The target was a bacterial protein, putative redox-active disulfide protein 2.

Target sequence: MLFKKKARCNGASEQGESKIEEKGIYVLGSGCAKCNSLEENVKEALACLNIKEEVKHIRDFTLIAAMGVMTTPALVIDNKVVSYGKVLTTDECVQLIKNSRG

Starting minibinder: GSVENLQKLKGNYLYWGIKLKIGDDETMFLMRIRFKSKSKKRQLLIYRSVYNMSMISVKELKKILDKGLFKEAKRRIFKFMREVKRFVLNN

Folding the sequences together gives this model.
Amino acid sequence: MLFKKKARCNGASEQGESKIEEKGIYVLGSGCAKCNSLEENVKEALACLNIKEEVKHIRDFTLIAAMGVMTTPALVIDNKVVSYGKVLTTDECVQLIKNSRG
Amino acid sequence: GSVENLQKLKGNYLYWGIKLKIGDDETMFLMRIRFKSKSKKRQLLIYRSVYNMSMISVKELKKILDKGLFKEAKRRIFKFMREVKRFVLNN
């Protein structure tokens, strides 16, 4: 089932909305060059920390807004928005991951 | 460059935003507004919050957009605020 086909117009009460409630590491944004750069830097940071974890990319603007993110790209670690509106360096990602997981 | 409106009503929320495309970069400015309330006083407080967030967005966009693209984005944000105001006050 495609997500687009499940999307409903105003007035439909669908409970199948996306789940950023799960712990994890999420890059939020439309998939542009900035979003891809941020995702790459996060993956490098995880490698530096010897953390084997998938980086998920959320592109749906309603889900991004539901997390309280007002500007993309953004980074969410374990249900917390840790950065928005900038492309973090690898070193910044290392620090944010350590702060959230350690 | 280009400017695209994003909008959707879902549950008690209005999702509204602007997607800015400049070359290969896209940035989204997003707002989620809870507009359904049981009291008129709370509805007005929600509108005030939306207004304040919108003005922050205009300030940030002025820093990063050229003059022509900013003018268009600002116009769309003000149209958005008028639509939110009308909706809140009439519902």

All structures and outcomes here were computed predictions, not measurements.

## Variant 1

Per the model, changing the binder's Leu6 to Gln and Lys8 to Phe probably impaired recognition of the target severely. In the starting design, the first template, these strand 1 residues rested on target Phe61 and Thr62, respectively. The variant could not be placed reliably. Polar glutamine may suit an aromatic ring less well than leucine, but either substitution could have been responsible.

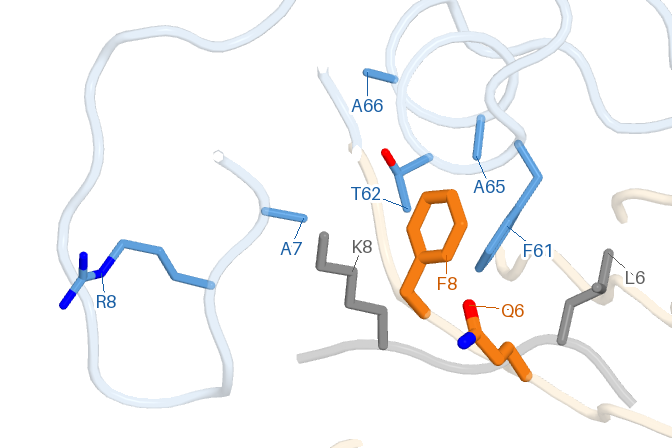
Leu6 to Gln and Lys8 to Phe, overlaid on the template's pose near target Phe61 and Thr62, with old side chains gray, new ones orange and target residues blue. In every panel, a dashed line is a polar contact in that particular model; the text goes by what most predictions agree on, which may be fewer bonds.

## Variant 2

Following Leu6 to Phe and Asp25 to Glu, the binder was predicted to bind far more weakly. Leu6 had touched target Phe61, and Asp25, in strand 3, had lain against target Lys34. No dependable pose emerged. Both replacements were larger, so crowding at either site was possible.

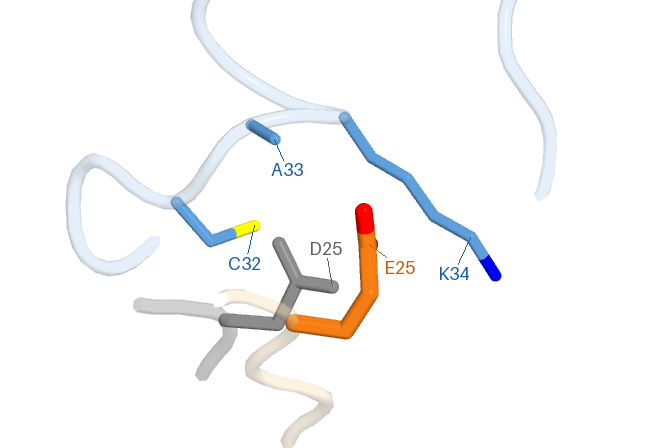
Asp25 to Glu beside target Cys32, Ala33 and Lys34.

## Variant 3

For predicted binding, Met28 to Val with Leu30 to Phe was strongly detrimental. In strand 3, Met28 had covered target Gly29, Ser30 and Thr72, and Leu30 target Phe61, Ile64 and Ala65. Their backbones had hydrogen-bonded to target Thr72 and Met70, respectively. The variant's placement was uncertain; short, branched valine may have lacked methionine's reach, or phenylalanine may have been too bulky.

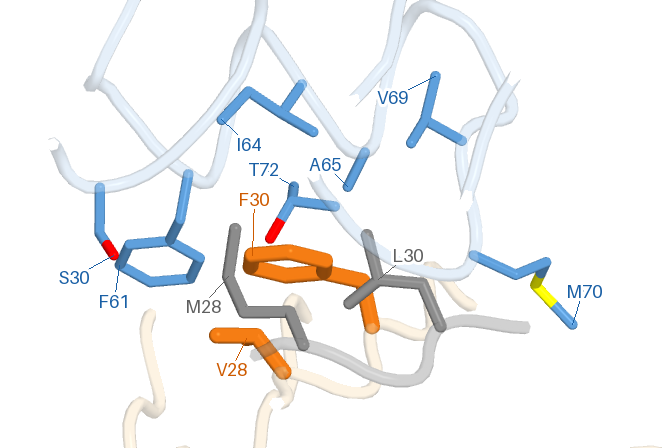
Met28 to Val and Leu30 to Phe among target Ser30, Phe61, Ile64, Ala65, Met70 and Thr72.

## Variant 4

According to the model, Leu6 to Tyr with Leu30 to Glu probably impaired recognition greatly. Both leucines had touched target Phe61, and no convincing complex remained. Burying glutamate's charge in that nonpolar patch would likely be costly, although the larger tyrosine may also have contributed.

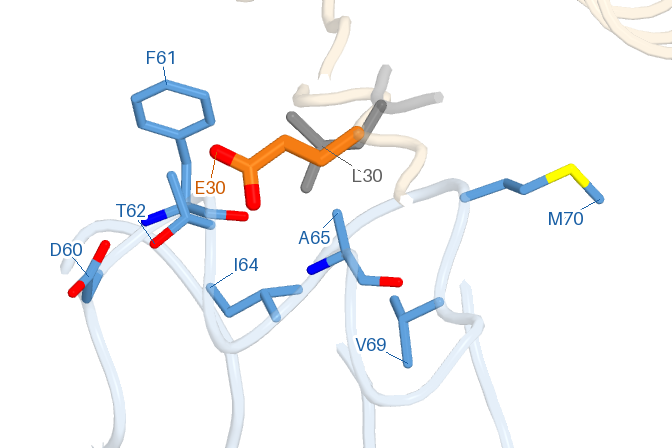
Leu30 to Glu, overlaid on the template's pose near target Phe61, Ile64 and Ala65.

## Variant 5

After Leu9 to Arg and Leu44 to Lys, the binder was predicted to bind more strongly. Neither position, in strand 1 and helix 1 respectively, touched the target consistently before or after. The pose shifted, however: binder Thr27 gained a hydrogen bond to the backbone of target Thr72, and binder Met53 met target Met70. The benefit was presumably indirect. This variant became the template.

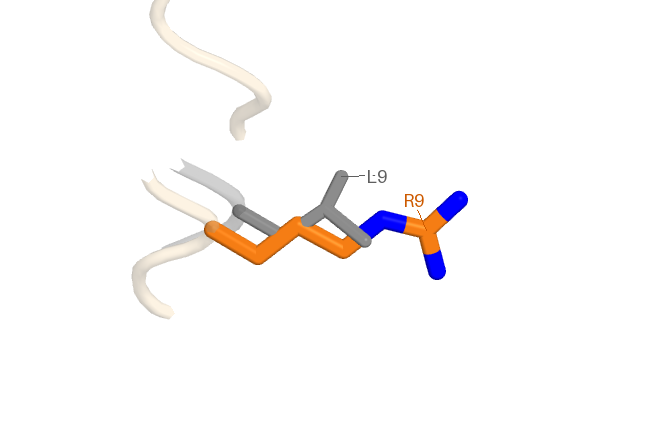
Leu9 to Arg, with the old binder overlaid on the new pose and no target residue near enough to draw.

## Variant 6

For modelled binding, Phe29 to Lys with Arg32 to Tyr was detrimental. In a shifted pose, Lys29 still lay against target Thr71 and added a hydrogen bond to it. Further along strand 3, Tyr32 kept contact with target Ala65 and Ala66 but lacked arginine's hydrogen bond to the latter's backbone. That loss, or the removal of the Phe29 ring, may have outweighed the new bond.

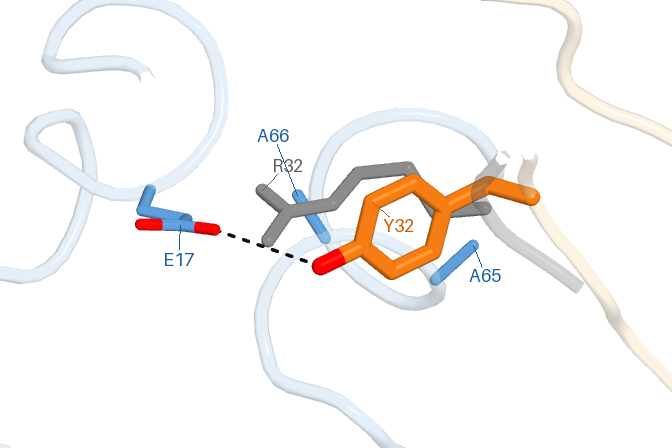
Arg32 to Tyr near target Glu17, Ala65 and Ala66, with the old binder overlaid on the new pose.

## Variant 7

Per the model, Asp25 to Glu with Arg48 to Lys probably impaired recognition. The binder moved, and position 25 exchanged a hydrogen bond to the backbone of target Lys34 for a salt bridge with its side chain. Position 48, in helix 1, had no lasting contact either way. Exposed salt bridges compete with water, so the exchange may have been a poor one, though its effect was not isolated.

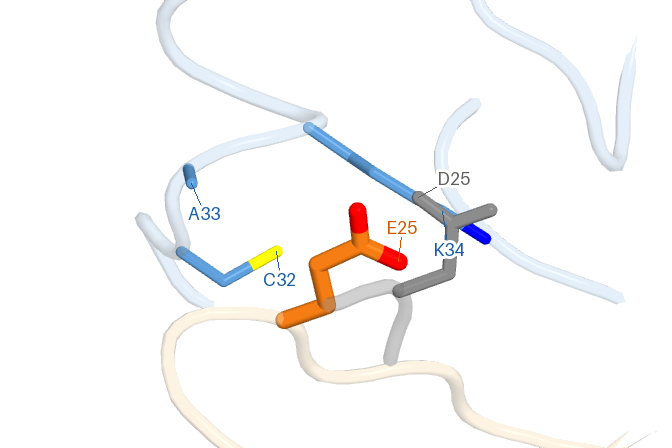
Asp25 to Glu next to target Cys32, Ala33 and Lys34.

## Variant 8

Following Tyr15 to Arg and Arg48 to Val, the binder was expected to bind much more weakly. Tyr15, in strand 2, had leaned on target Thr62, Ala65 and Ala66, whereas Arg48 had no regular partner. No reliable pose was found. Charged arginine may have suited that uncharged surface poorly, or valine, a weak helix former, may have disturbed helix 1.

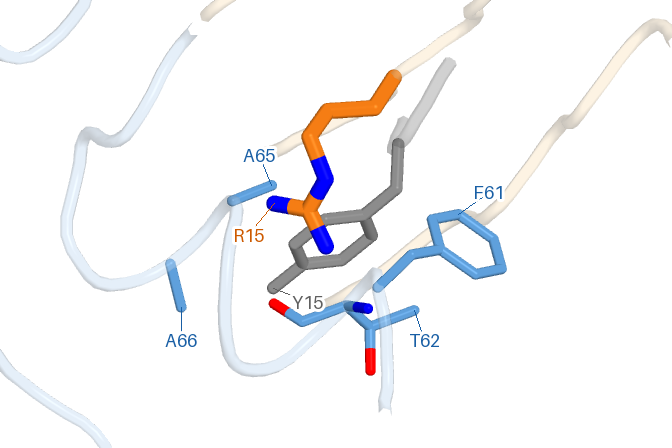
Tyr15 to Arg, overlaid on the template's pose near target Phe61, Thr62, Ala65 and Ala66.

## Variant 9

For predicted binding, Ser57 to Glu with Leu61 to Ile in the binder was beneficial. Neither helix 1 position engaged the target steadily, but the pose changed and binder Phe78 reached target Thr71. Binder Tyr15 left target Ala65, and the Thr27 and Met53 contacts gained in variant 5 disappeared, so the contacts did not readily explain the improvement. This variant became the template.

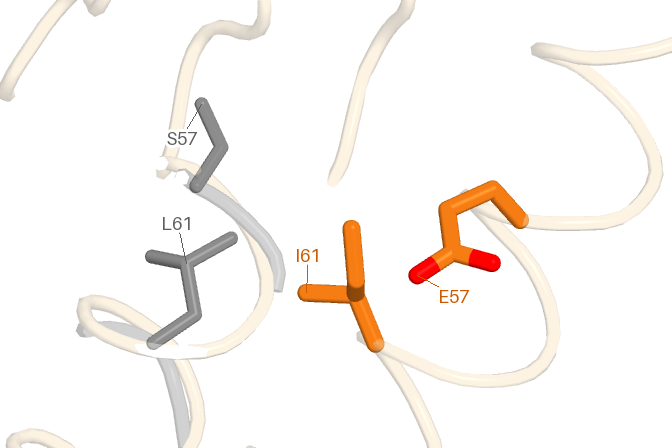
Ser57 to Glu and Leu61 to Ile, with the old binder overlaid on the new pose and no target residue near enough to draw.

## Variant 10

In the model, Asn52 to Asp with Lys74 to Glu probably left recognition intact. These positions, in helices 1 and 2, had no persistent target contacts in either form. Binder Glu26 stopped packing against target Ser30 at little apparent cost. The template was kept.

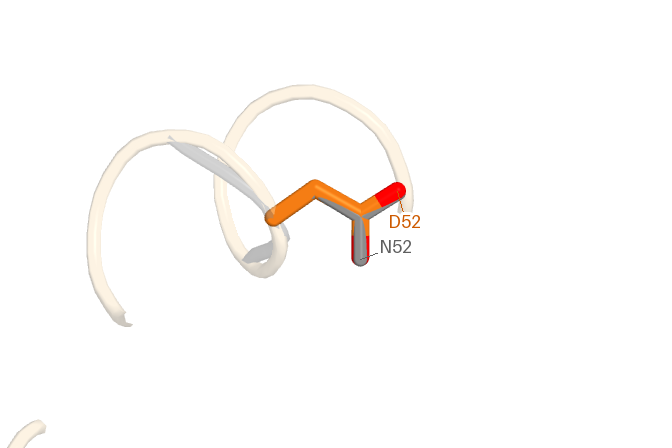
Asn52 to Asp, with the old binder overlaid on the new pose and no target residue within drawing range.

## Variant 11

With Asp25 to Pro and Leu30 to Ile, the binder was predicted to bind far more weakly. Pro25 still touched target Lys34, and Ile30 kept leucine's contacts while adding packing against target Val69 and Met70. However, binder Asp24 lost its backbone hydrogen bond to target Ala33, and binder Glu26 its packing against target Ser30. Proline may have distorted the start of strand 3, or isoleucine may have fitted poorly despite touching more.

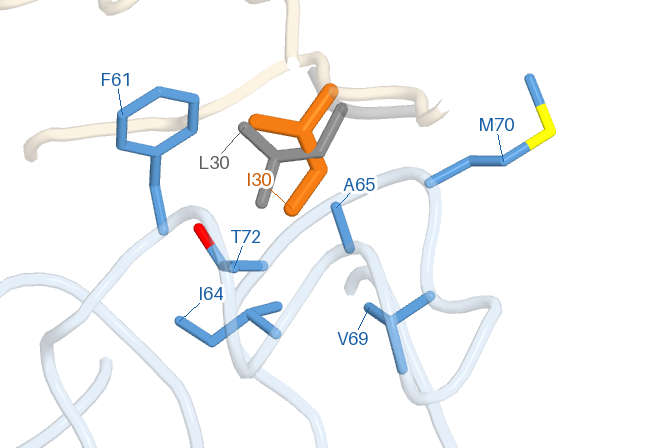
Leu30 to Ile among target Phe61, Ile64, Ala65, Val69 and Met70.

## Variant 12

For computed binding, Asp24 to Tyr with Thr27 to Ser was detrimental. Loop position 24 kept its backbone hydrogen bond to target Ala33, and position 27, in strand 3, still only grazed target Lys34 and Thr72. The contacts left the decline unexplained.

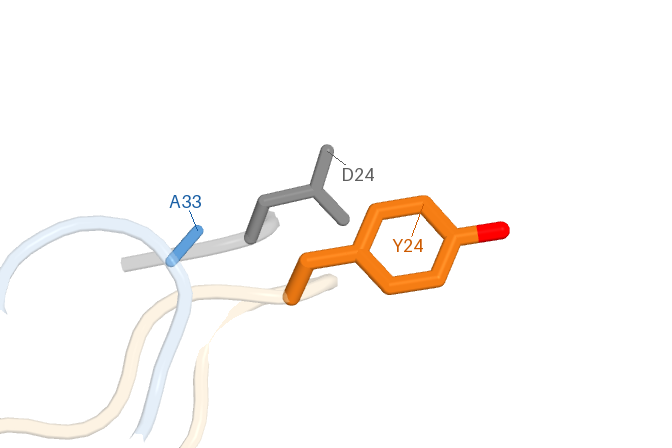
Asp24 to Tyr beside target Ala33.

## Variant 13

Per the model, Phe78 to Met with Arg86 to Lys probably preserved recognition. In helix 2, methionine gave up the ring's contacts with target Met70 and Thr71, while position 86 had no steady partner before or after. Binder Lys74 approached target Lys34, a like charge. The Phe78 contacts thus seemed dispensable, but the template was retained.

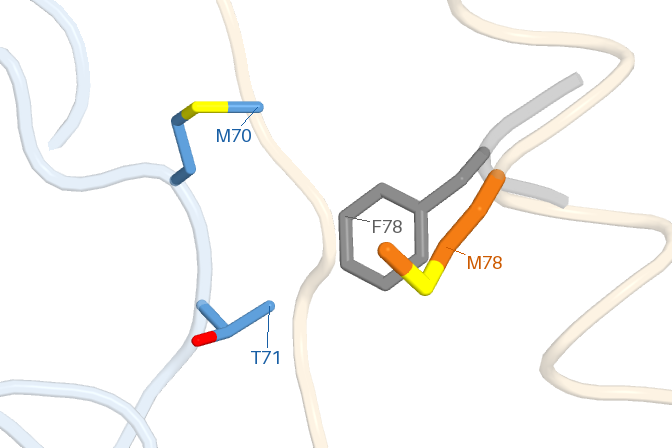
Phe78 to Met near target Met70 and Thr71.

## Variant 14

Following Tyr13 to Phe and Tyr15 to Gly, both in strand 2, predicted binding was weaker. Phe13 gained contact with target Glu17, but Gly15 only brushed target Phe61, where tyrosine had covered both it and target Thr62. Losing that ring was the likelier cause, and flexible glycine may also have loosened the strand.

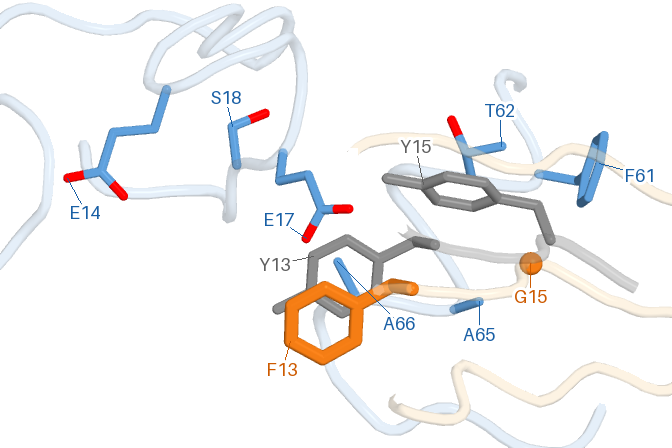
Tyr13 to Phe and Tyr15 to Gly near target Glu17, Phe61 and Thr62.

## Variant 15

For modelled binding, Leu45 to Ile with Phe78 to Met was roughly neutral. Position 45, in helix 1, made no sustained contact either way. Met78 again lost touch with target Met70 and Thr71, and binder Lys74 again neared target Lys34. This strengthened the inference that the ring was optional. The template stayed unchanged.

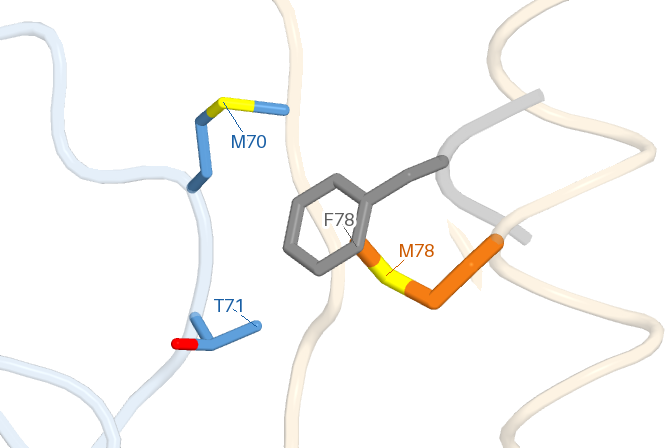
Phe78 to Met alongside target Met70 and Thr71.

## Variant 16

According to the model, Leu6 to Met with Phe78 to Tyr probably left recognition intact. Met6 stayed against target Phe61, suggesting that a flexible nonpolar chain could stand in for leucine. Tyr78 touched target Thr71 but no longer target Met70, and binder Lys74 drew close to target Lys34. Neither substitution was carried forward.

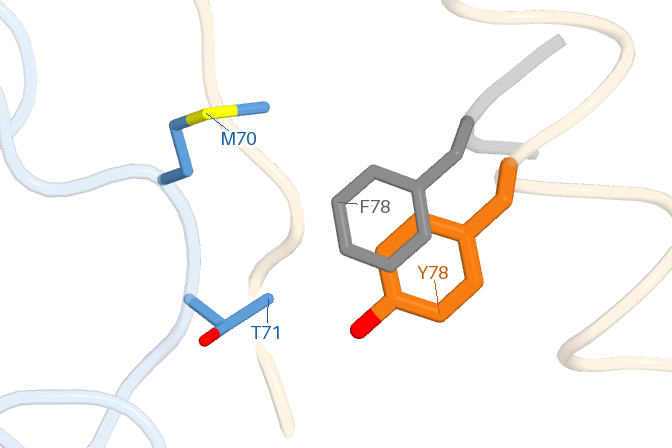
Phe78 to Tyr near target Met70 and Thr71.

## The final design and the target's preferences

The best design was variant 9, which carried Leu9 to Arg, Leu44 to Lys, Ser57 to Glu and Leu61 to Ile. It was predicted to bind far better than the starting design, with a confidently modelled interface, although none of these residues touched the target consistently.

Final sequence: GSVENLQKRKGNYLYWGIKLKIGDDETMFLMRIRFKSKSKKRQKLIYRSVYNMSMIEVKEIKKILDKGLFKEAKRRIFKFMREVKRFVLNN

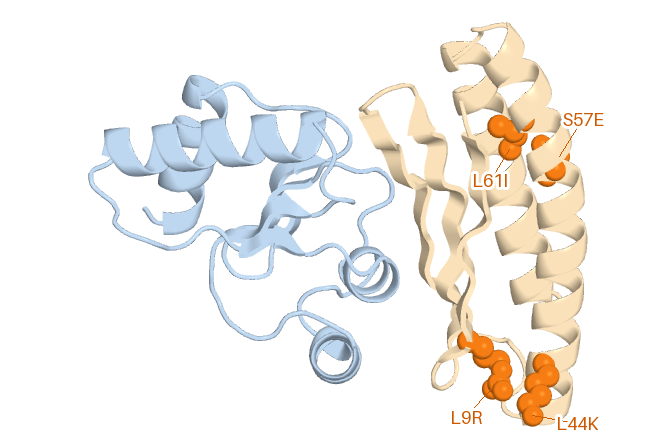
The final complex, with the target pale blue, the binder pale orange and side chains that differ from the start as orange spheres.

The predictions favored an interface built on binder strand 3 and the loop before it, with the backbones of Asp24, Met28 and Leu30 hydrogen-bonded to target Ala33, Thr72 and Met70, respectively. They favored keeping acidic Asp24 and Asp25, Glu26 against target Ser30, long nonpolar Met28, aromatic Phe29 against target Thr71, and Arg32 over target Ala65 and Ala66. Around target Phe61, the preferred binder residues were leucine at 30, tyrosine at 15, and leucine or methionine at 6. Position 78 accepted phenylalanine, methionine or tyrosine.

Because substitutions came in pairs, individual blame remained an inference. With that caution, the predictions argued against glutamine or aromatics at binder position 6, arginine or glycine at 15, glutamate or proline at 25, and phenylalanine, glutamate or isoleucine at 30. Every variant that altered strand 3 fared worse, so they favored preserving that strand and seeking gains away from the contact surface.